The starting design was a nanobody set against HolC, the chi subunit of DNA polymerase III from Pseudomonadota. Its CDR3 lay across strands and a helix of the target, while CDR1, CDR2 and part of the framework reached the neighbouring surface.

Target: MAEVSFYILPSESLEERYLFACKLIEKAYRSGSFCYVLTDSAEQSRTIDDLLWTFRAGSFIPHQIYTGEPPDIARDGVYAAGSPGASAATEKVILIGSLDAPEHWQKVLFNLSSRYPDVGPQTERILEILDNSETTKEAGRNRYRRYQQSGMPVTTHKDW

Starting design: QVQLQESGGGLVQPGGSLRLSCAASGSIFSTSWMGWYRQPPGKQREWVATITTSGRTYYADSVKGRFAISRDNAKNTVYLQMNDLKPEDTAVYYCNADNFPLGSWGQGTQVTVSS

Structure prediction before any mutation:
């Protein structure tokens, strides 16, 4: 059963929202989970992809844009193909895309989109990151309701 | 439940000032982010300012440097000081108490900036 966390930023700044998302993605990557970042568009995906390279000096998080072809499965289900200098058995590349997450990237879902994500039986965490715009919050309220109706525990974080 | 009542709207000339007040009733004011939104004629409601429970303030770019939000937790009241008003500030202004996913809205107060 997935646990859902909503993080509400107090401004409408997309830059602040995306920067906060990158910090959470880094924490999840460091914990060793397969992570997917769900976006609404190729443009949003490119923005997050670029920001992950630059948001913190010295941060290096293997990531790539997903367009429907997931990286090759490494032995024992660990994905590491295409990462320079990394062992195939130890790298868990972050995927970013506007398509639903491929099966092996459904454990931790970051939702930057307006859509309800495809939640699989392996999904453990859903992280919802909202700015303070009413459009974004109203869509988020609809997803909040759906998560609750599906029996998922939902927590809201603000004032951090 | 928080019930909200705005006051202080009116007609003002460009360059003028106006102070809006929003009185909140209910027990959860101190745990809510308080905010002001506005709906210009024929447009969707837009965010203006937010003050968090810790007192940090955030503003839309269109009002930065002209508007100031503040709160008085002893009086359960939030204020919006509006200076250097422009015709584009003409709108119905709504007070909001936000404790996502829940939120409460006031009925609004009209601000008209016209020569």
């Amino acid at each position: 059963m997935a646990e859902v966390s909503f993080y509400i930023l107090p401004s409408e700044s997309l830059e602040e929202r995306y920067l906060f998302a990158c910090k959470l993605i880094e924490k999840a990557y460091r914990s060793g989970s397969f992570c997917y970042v769900l976006t609404d568009s190729a443009e949003q995906s490119r923005t997050i992809d670029d920001l992950l390279w630059t948001f913190r000096a010295g941060s290096f998080i293997p990531h790539q844009i997903y367009t429907g072809e997931p990286p090759d499965i490494a032995r024992d289900g660990v994905y590491a193909a295409g990462s320079p200098g990394a062992s195939a058995a130890t790298e868990k590349v972050i995927l970013i895309g506007s398509l639903d997450a491929p099966e092996h990237w459904q454990k931790v879902l970051f939702n930057l989109s307006s859509r309800y994500p495809d939640v699989g039986p392996q999904t453990e965490r859903i992280l919802e990151i909202l700015d303070n715009s009413e459009t974004t919050k109203e869509a988020g309220r609809n997803r909040y309701r759906r998560y609750q109706q599906s029996g998922m525990p939902v927590t809201t974080h603000k004032d951090w | 439940q928080v019930q909200l009542q705005e006051s202080g709207g009116g007609l003002v000339q460009p360059g003028g000032s106006l102070r809006l007040s929003c009185a909140a009733s209910g027990s959860i004011f101190s745990t809510s982010w308080m905010g002001w939104y506005r709906q210009p004629p024929g447009k969707q409601r837009e965010w203006v300012a937010t003050i968090t429970t810790s007192g940090r303030t955030y503003y839309a770019d269109s009002v930065k440097g002209r508007f100031a939000i503040s709160r008085d937790n002893a009086k359960n009241t939030v204020y919006l000081q509006m200076n250097d008003l422009k015709p584009e500030d003409t709108a119905v202004y709504y007070c909001n108490a936000d404790n996502f996913p829940l939120g409460s809205w006031g009925q609004g107060t009209q601000v008209t900036v016209s020569s």

Residues are numbered sequentially along each chain, not by an antibody scheme. All structures and binding changes here were computed, not measured.

At the centre, the binder's Phe100 rested in a largely nonpolar patch between the target's strands and helix. Nearby, the binder's Trp33 covered the target's Ile8 to Pro10, and its Asp98 formed a salt bridge with the target's Lys137. Each trial was built on the best design so far, the incumbent.

The first trial was T31S/F100G. The binder's Thr31 had only grazed the target's Lys158, whereas Phe100 had packed against the target's Phe6, Ile8, Leu130, Lys137, Gly140, Arg141, Tyr144 and Thr156. With these mutations, the binder's predicted hold loosened sharply, and no reliable pose emerged. Glycine would leave the central patch empty, the likelier cause, although the mutations were not separated.

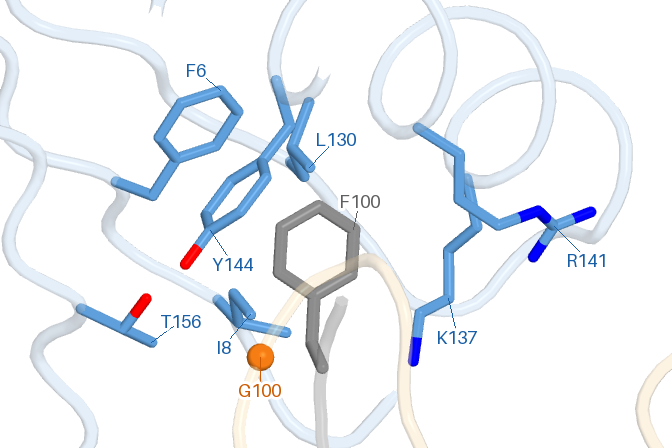
F100G near the target's Phe6, Ile8, Leu130 and Tyr144, with the old side chain gray, the new one orange and target residues blue. Dashes in these pictures mark polar contacts in a single prediction; only those that persist from model to model count as bonds in the text.

Next came W33D/P101D. In CDR1, Trp33 had packed on the target's Ile8, Leu9, Pro10 and Lys158 and hydrogen-bonded to Asp159. In CDR3, Pro101 had lain against the target's Tyr144, its backbone bonded to Arg141. The variant was computed to be far worse than the incumbent and could not be placed with confidence. Both mutations exchanged a ring for a carboxylate, which is costly to bury, and either could have been responsible.

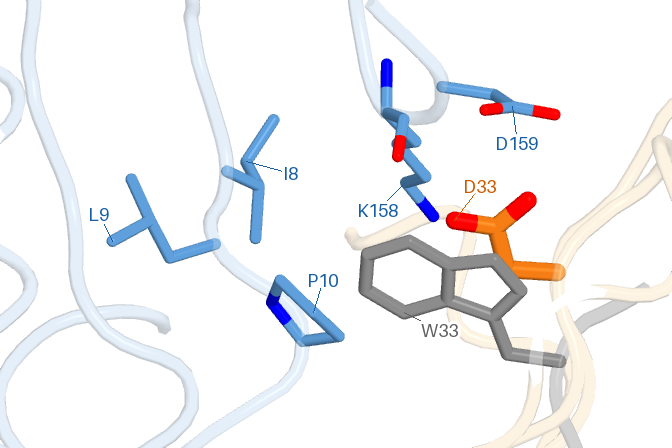
W33D beside the target's Ile8, Leu9, Pro10, Lys158 and Asp159.

In Y58W/D98G, the CDR2 residue Tyr58 had touched the target's Pro10 and Ser11, while Asp98 had paired with the target's Lys137 and made a backbone hydrogen bond to Lys158. The complex was predicted to be much less stable, and its arrangement was uncertain. Losing the salt bridge may have mattered, as may the added bulk of tryptophan.

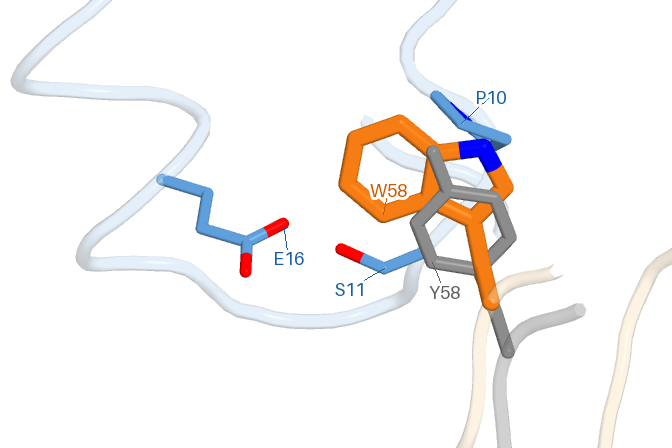
Y58W with the target's Pro10, Ser11 and Glu16.

T50D replaced a CDR2 threonine that had hydrogen-bonded to the target's Asn132. The model expected binding to fall steeply and found no convincing pose. Aspartate can accept hydrogen bonds but, unlike threonine, normally cannot donate one from its side chain, and its charge may have been hard to accommodate here.

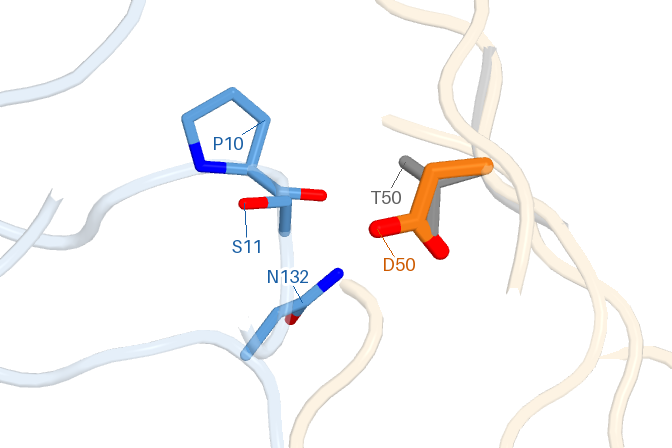
T50D laid onto the earlier design's pose, near the target's Pro10, Ser11 and Asn132.

P101T altered only the binder proline that met the target's Arg141 and Tyr144. Predicted binding trailed far behind that of the incumbent, with no dependable placement. Threonine retains a backbone carbonyl, so the loss more plausibly lay in the proline ring, which both packed on the tyrosine and restrained the loop beside Phe100.

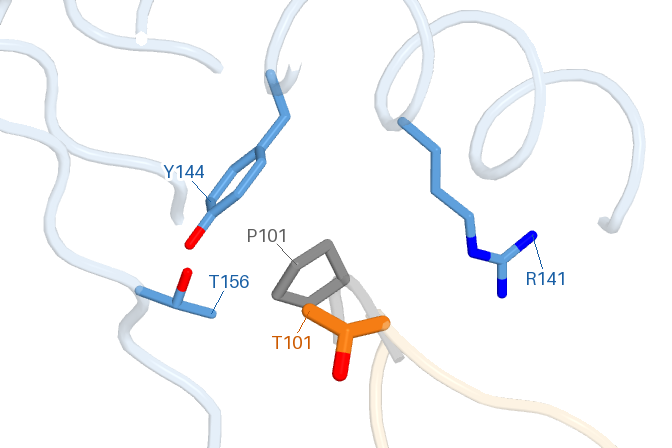
P101T beside the target's Arg141, Tyr144 and Thr156.

N99F changed a CDR3 asparagine that had hydrogen-bonded to the target's Lys158. Once it was applied, the modelled association weakened greatly and no clear pose remained. A phenyl ring offers the lysine no oxygen to bond with, and it may also have crowded the loop.

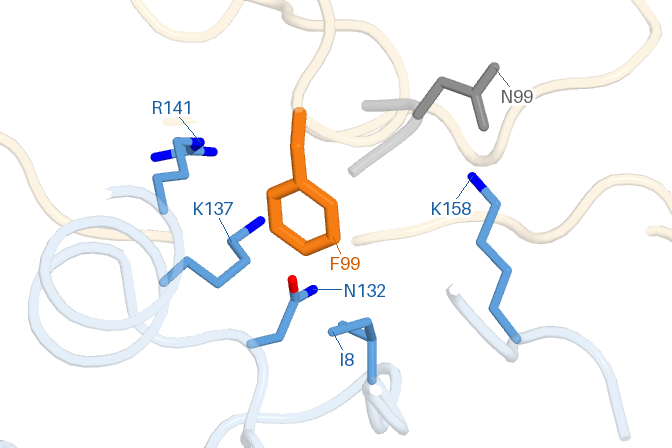
N99F laid onto the earlier design's pose, among the target's Asn132, Lys137, Arg141 and Lys158.

G103Y put a side chain at a CDR3 position that had made no consistent contact with the target. The predicted hold tightened, and this variant became the incumbent. The binder's Tyr103 packed on the target's Arg141, and an aromatic face against arginine is a favourable pairing that probably contributed. Elsewhere in the binder, a backbone hydrogen bond to the target's Lys158 passed from Asp98 to Thr31, and Tyr58 lost touch with the target's Ser11. In this design, Asp98 formed salt bridges with both Lys137 and Arg141 of the target.

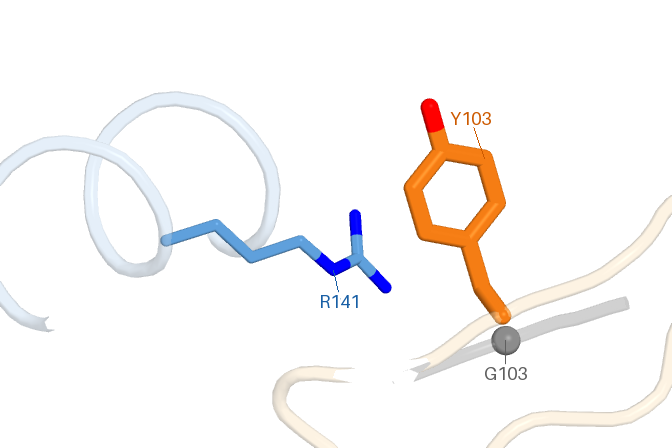
G103Y next to the target's Arg141.

S32E/W33H changed adjacent CDR1 residues. Ser32 had scarcely reached the target's Lys158, while Trp33 had spanned the target's Ile8 to Pro10 and bonded to Asp159. Against the incumbent, now carrying Tyr103, the prediction was far worse and gave no trustworthy pose. Histidine is aromatic but covers much less surface than tryptophan, though the new glutamate may have shared the blame.

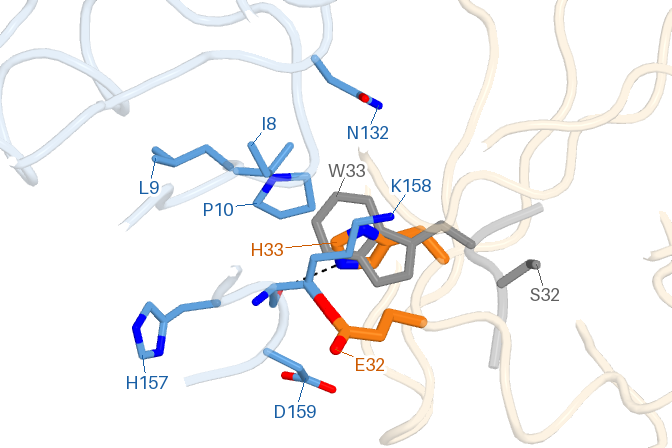
S32E/W33H near the target's Ile8, Leu9, Pro10, Lys158 and Asp159.

D98G/F100L involved the binder aspartate paired with the target's Lys137 and Arg141, and the phenylalanine seated in the central patch. The complex was expected to lose much of its stability, and its geometry was unresolved. Removing a charge pairing and shrinking the nonpolar anchor could each have undermined CDR3.

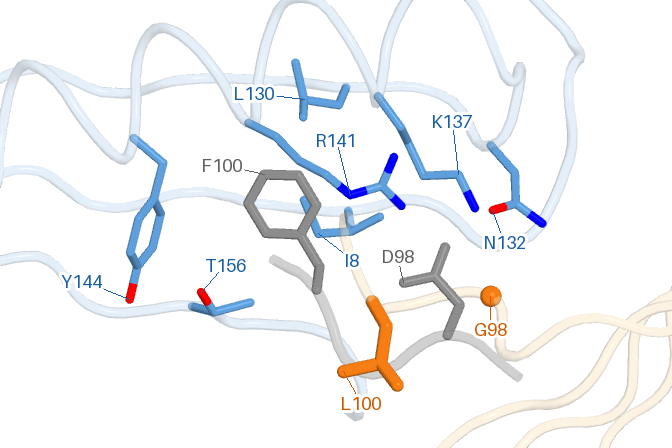
D98G/F100L laid onto the earlier design's pose, with the target's Ile8, Leu130, Lys137, Arg141 and Tyr144.

S32D/D98I placed an acid at the binder's Ser32, on the fringe of the target's Lys158, and removed the one that had engaged the target's Lys137 and Arg141. The model anticipated a large drop in binding. The binder's Asp32 still barely met Lys158, and Ile98 only brushed the target's Asn132, Lys137 and Lys158, although the binder's Thr52 gained packing on the target's Pro10. The new acid apparently did not make up for the lost salt bridges.

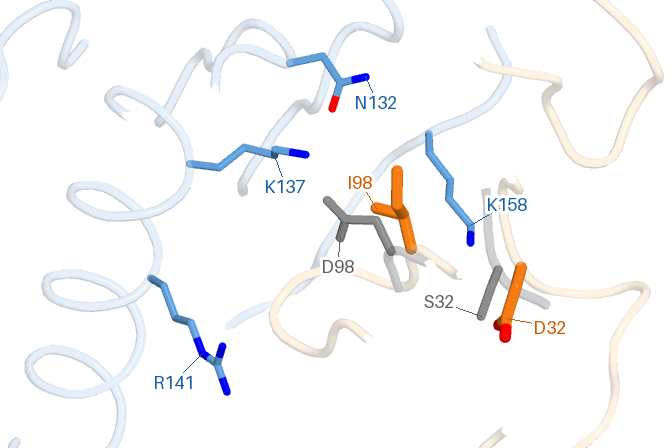
S32D/D98I with the target's Asn132, Lys137, Arg141 and Lys158.

Y58L/F100L substituted leucine for the binder's Tyr58, which lay on the target's Pro10, and for Phe100 in the central patch. Computed binding fell far short of the incumbent's. Leu58 packed on the target's Pro10 and Ser11. Leu100 kept the target's Phe6, Ile8, Arg141 and Tyr144 but no longer reached Leu130, Gly140 or Thr156. The binder also lost the bonds from Asp98 and Pro101 to the target's Arg141, and from Trp33 to the target's Asp159. This suggested that leucine underfilled the patch, though position 58 may have contributed.

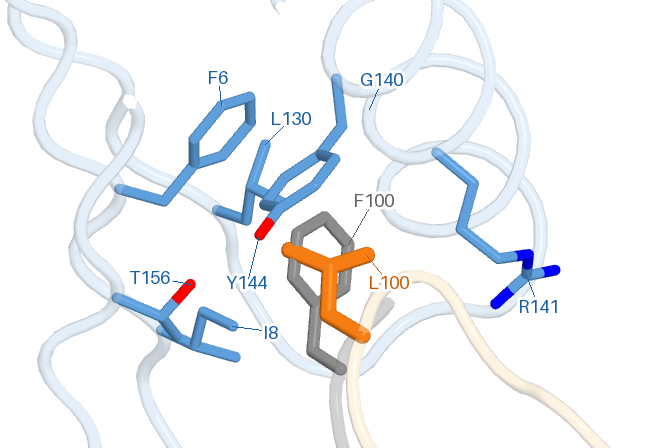
F100L among the target's Phe6, Ile8, Leu130, Gly140, Arg141, Tyr144 and Thr156.

W33M/D98N exchanged the binder's broad indole over the target's Ile8 to Pro10 for a flexible chain, and its acid beside the target's Lys137 and Arg141 for an amide. Association was predicted to weaken markedly. Met33 packed only on the target's Pro10, and Asn98 hydrogen-bonded to the target's Asn132 in place of the salt bridges. The binder's Thr50 and Ser54 gained hydrogen bonds to the target's Pro10 backbone and Asp159, respectively, but these seemingly could not replace the lost surface and charge.

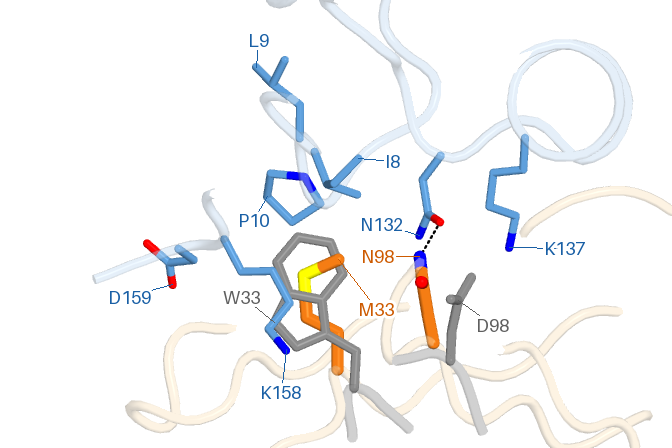
W33M/D98N near the target's Ile8, Pro10, Asn132, Lys137 and Asp159.

In S54R/N99D, both binder residues had been only lightly engaged in the incumbent, Ser54 with the target's Asp159 and Asn99 with its Lys158. The modelled grip grew firmer, and the pair was carried forward alongside Tyr103. Arg54 packed on Asp159 and hydrogen-bonded to its backbone, while Asp99 formed a salt bridge with Lys158. Each turned a marginal contact into a definite one, so the gain could not be assigned to either alone.

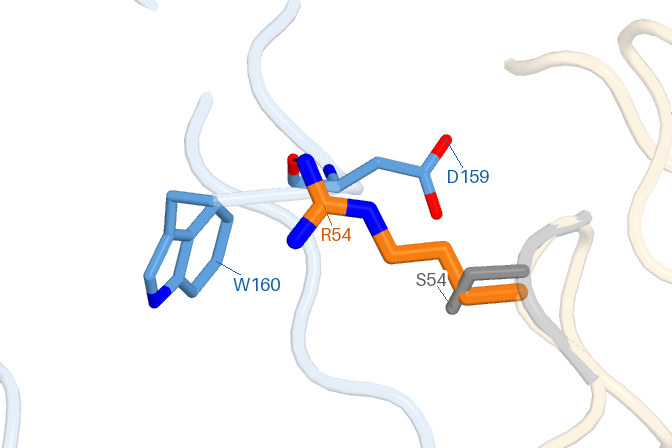
S54R beside the target's Asp159 and Trp160.

T52Y enlarged a CDR2 residue that had just skimmed the target's Pro10 and Asp159. Relative to the new incumbent, the computed result was far worse. The binder's Tyr52 packed on Pro10 and bonded to its backbone, and Arg54 gained a salt bridge with Asp159. However, the binder's Trp33 lost its hydrogen bond to Asp159, and the framework residues Tyr37 and Trp47 came away from the target's Glu134 and Glu12, respectively. The large ring may have made its own contacts by shifting the rest of the binder.

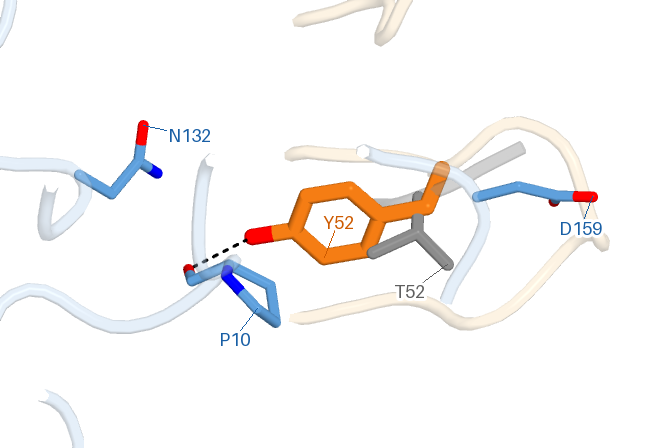
T52Y with the target's Pro10, Asn132 and Asp159.

Y58S shortened the binder residue that packed on the target's Pro10. The complex was predicted to be less stable, and the incumbent stood. Ser58 hydrogen-bonded to the backbone of Pro10, but this was probably worth less than an aromatic ring against the proline.

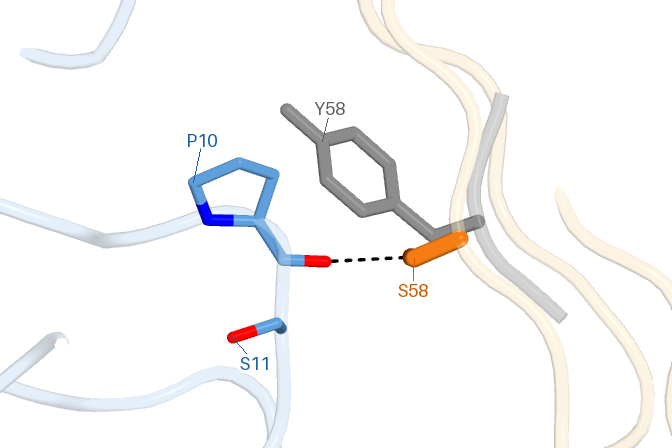
Y58S near the target's Pro10 and Ser11.

The best design overall carried S54R/N99D/G103Y. It was predicted to bind far better than the starting design, with moderate confidence in the modelled interface.

Final design: QVQLQESGGGLVQPGGSLRLSCAASGSIFSTSWMGWYRQPPGKQREWVATITTRGRTYYADSVKGRFAISRDNAKNTVYLQMNDLKPEDTAVYYCNADDFPLYSWGQGTQVTVSS

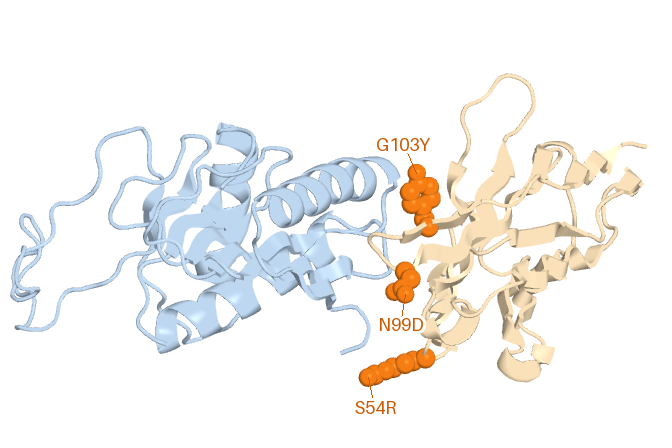
The whole final complex, with the target pale blue, the binder pale orange and the side chains that differ from the start as orange spheres.

The predictions favoured keeping the binder's core: Phe100 filling the central patch, Trp33 over the target's Ile8 to Pro10, and Asp98 paired with the target's Lys137 and Arg141. Every variant altering these fared far worse, although none changed them singly. Single mutations supported a rigid proline at binder position 101, a neutral hydroxyl at 50, a small residue at 52 and an aromatic ring at 58. The gains came from lightly used binder positions: tyrosine at 103 against the target's Arg141 and, taken together, arginine at 54 by the target's Asp159 and aspartate at 99 by its Lys158. The changes to avoid were shrinking the aromatic anchors, neutralising position 98, placing charge at 50 and adding bulky rings at 52 or 99. New hydrogen bonds were not enough when established packing or salt bridges were lost.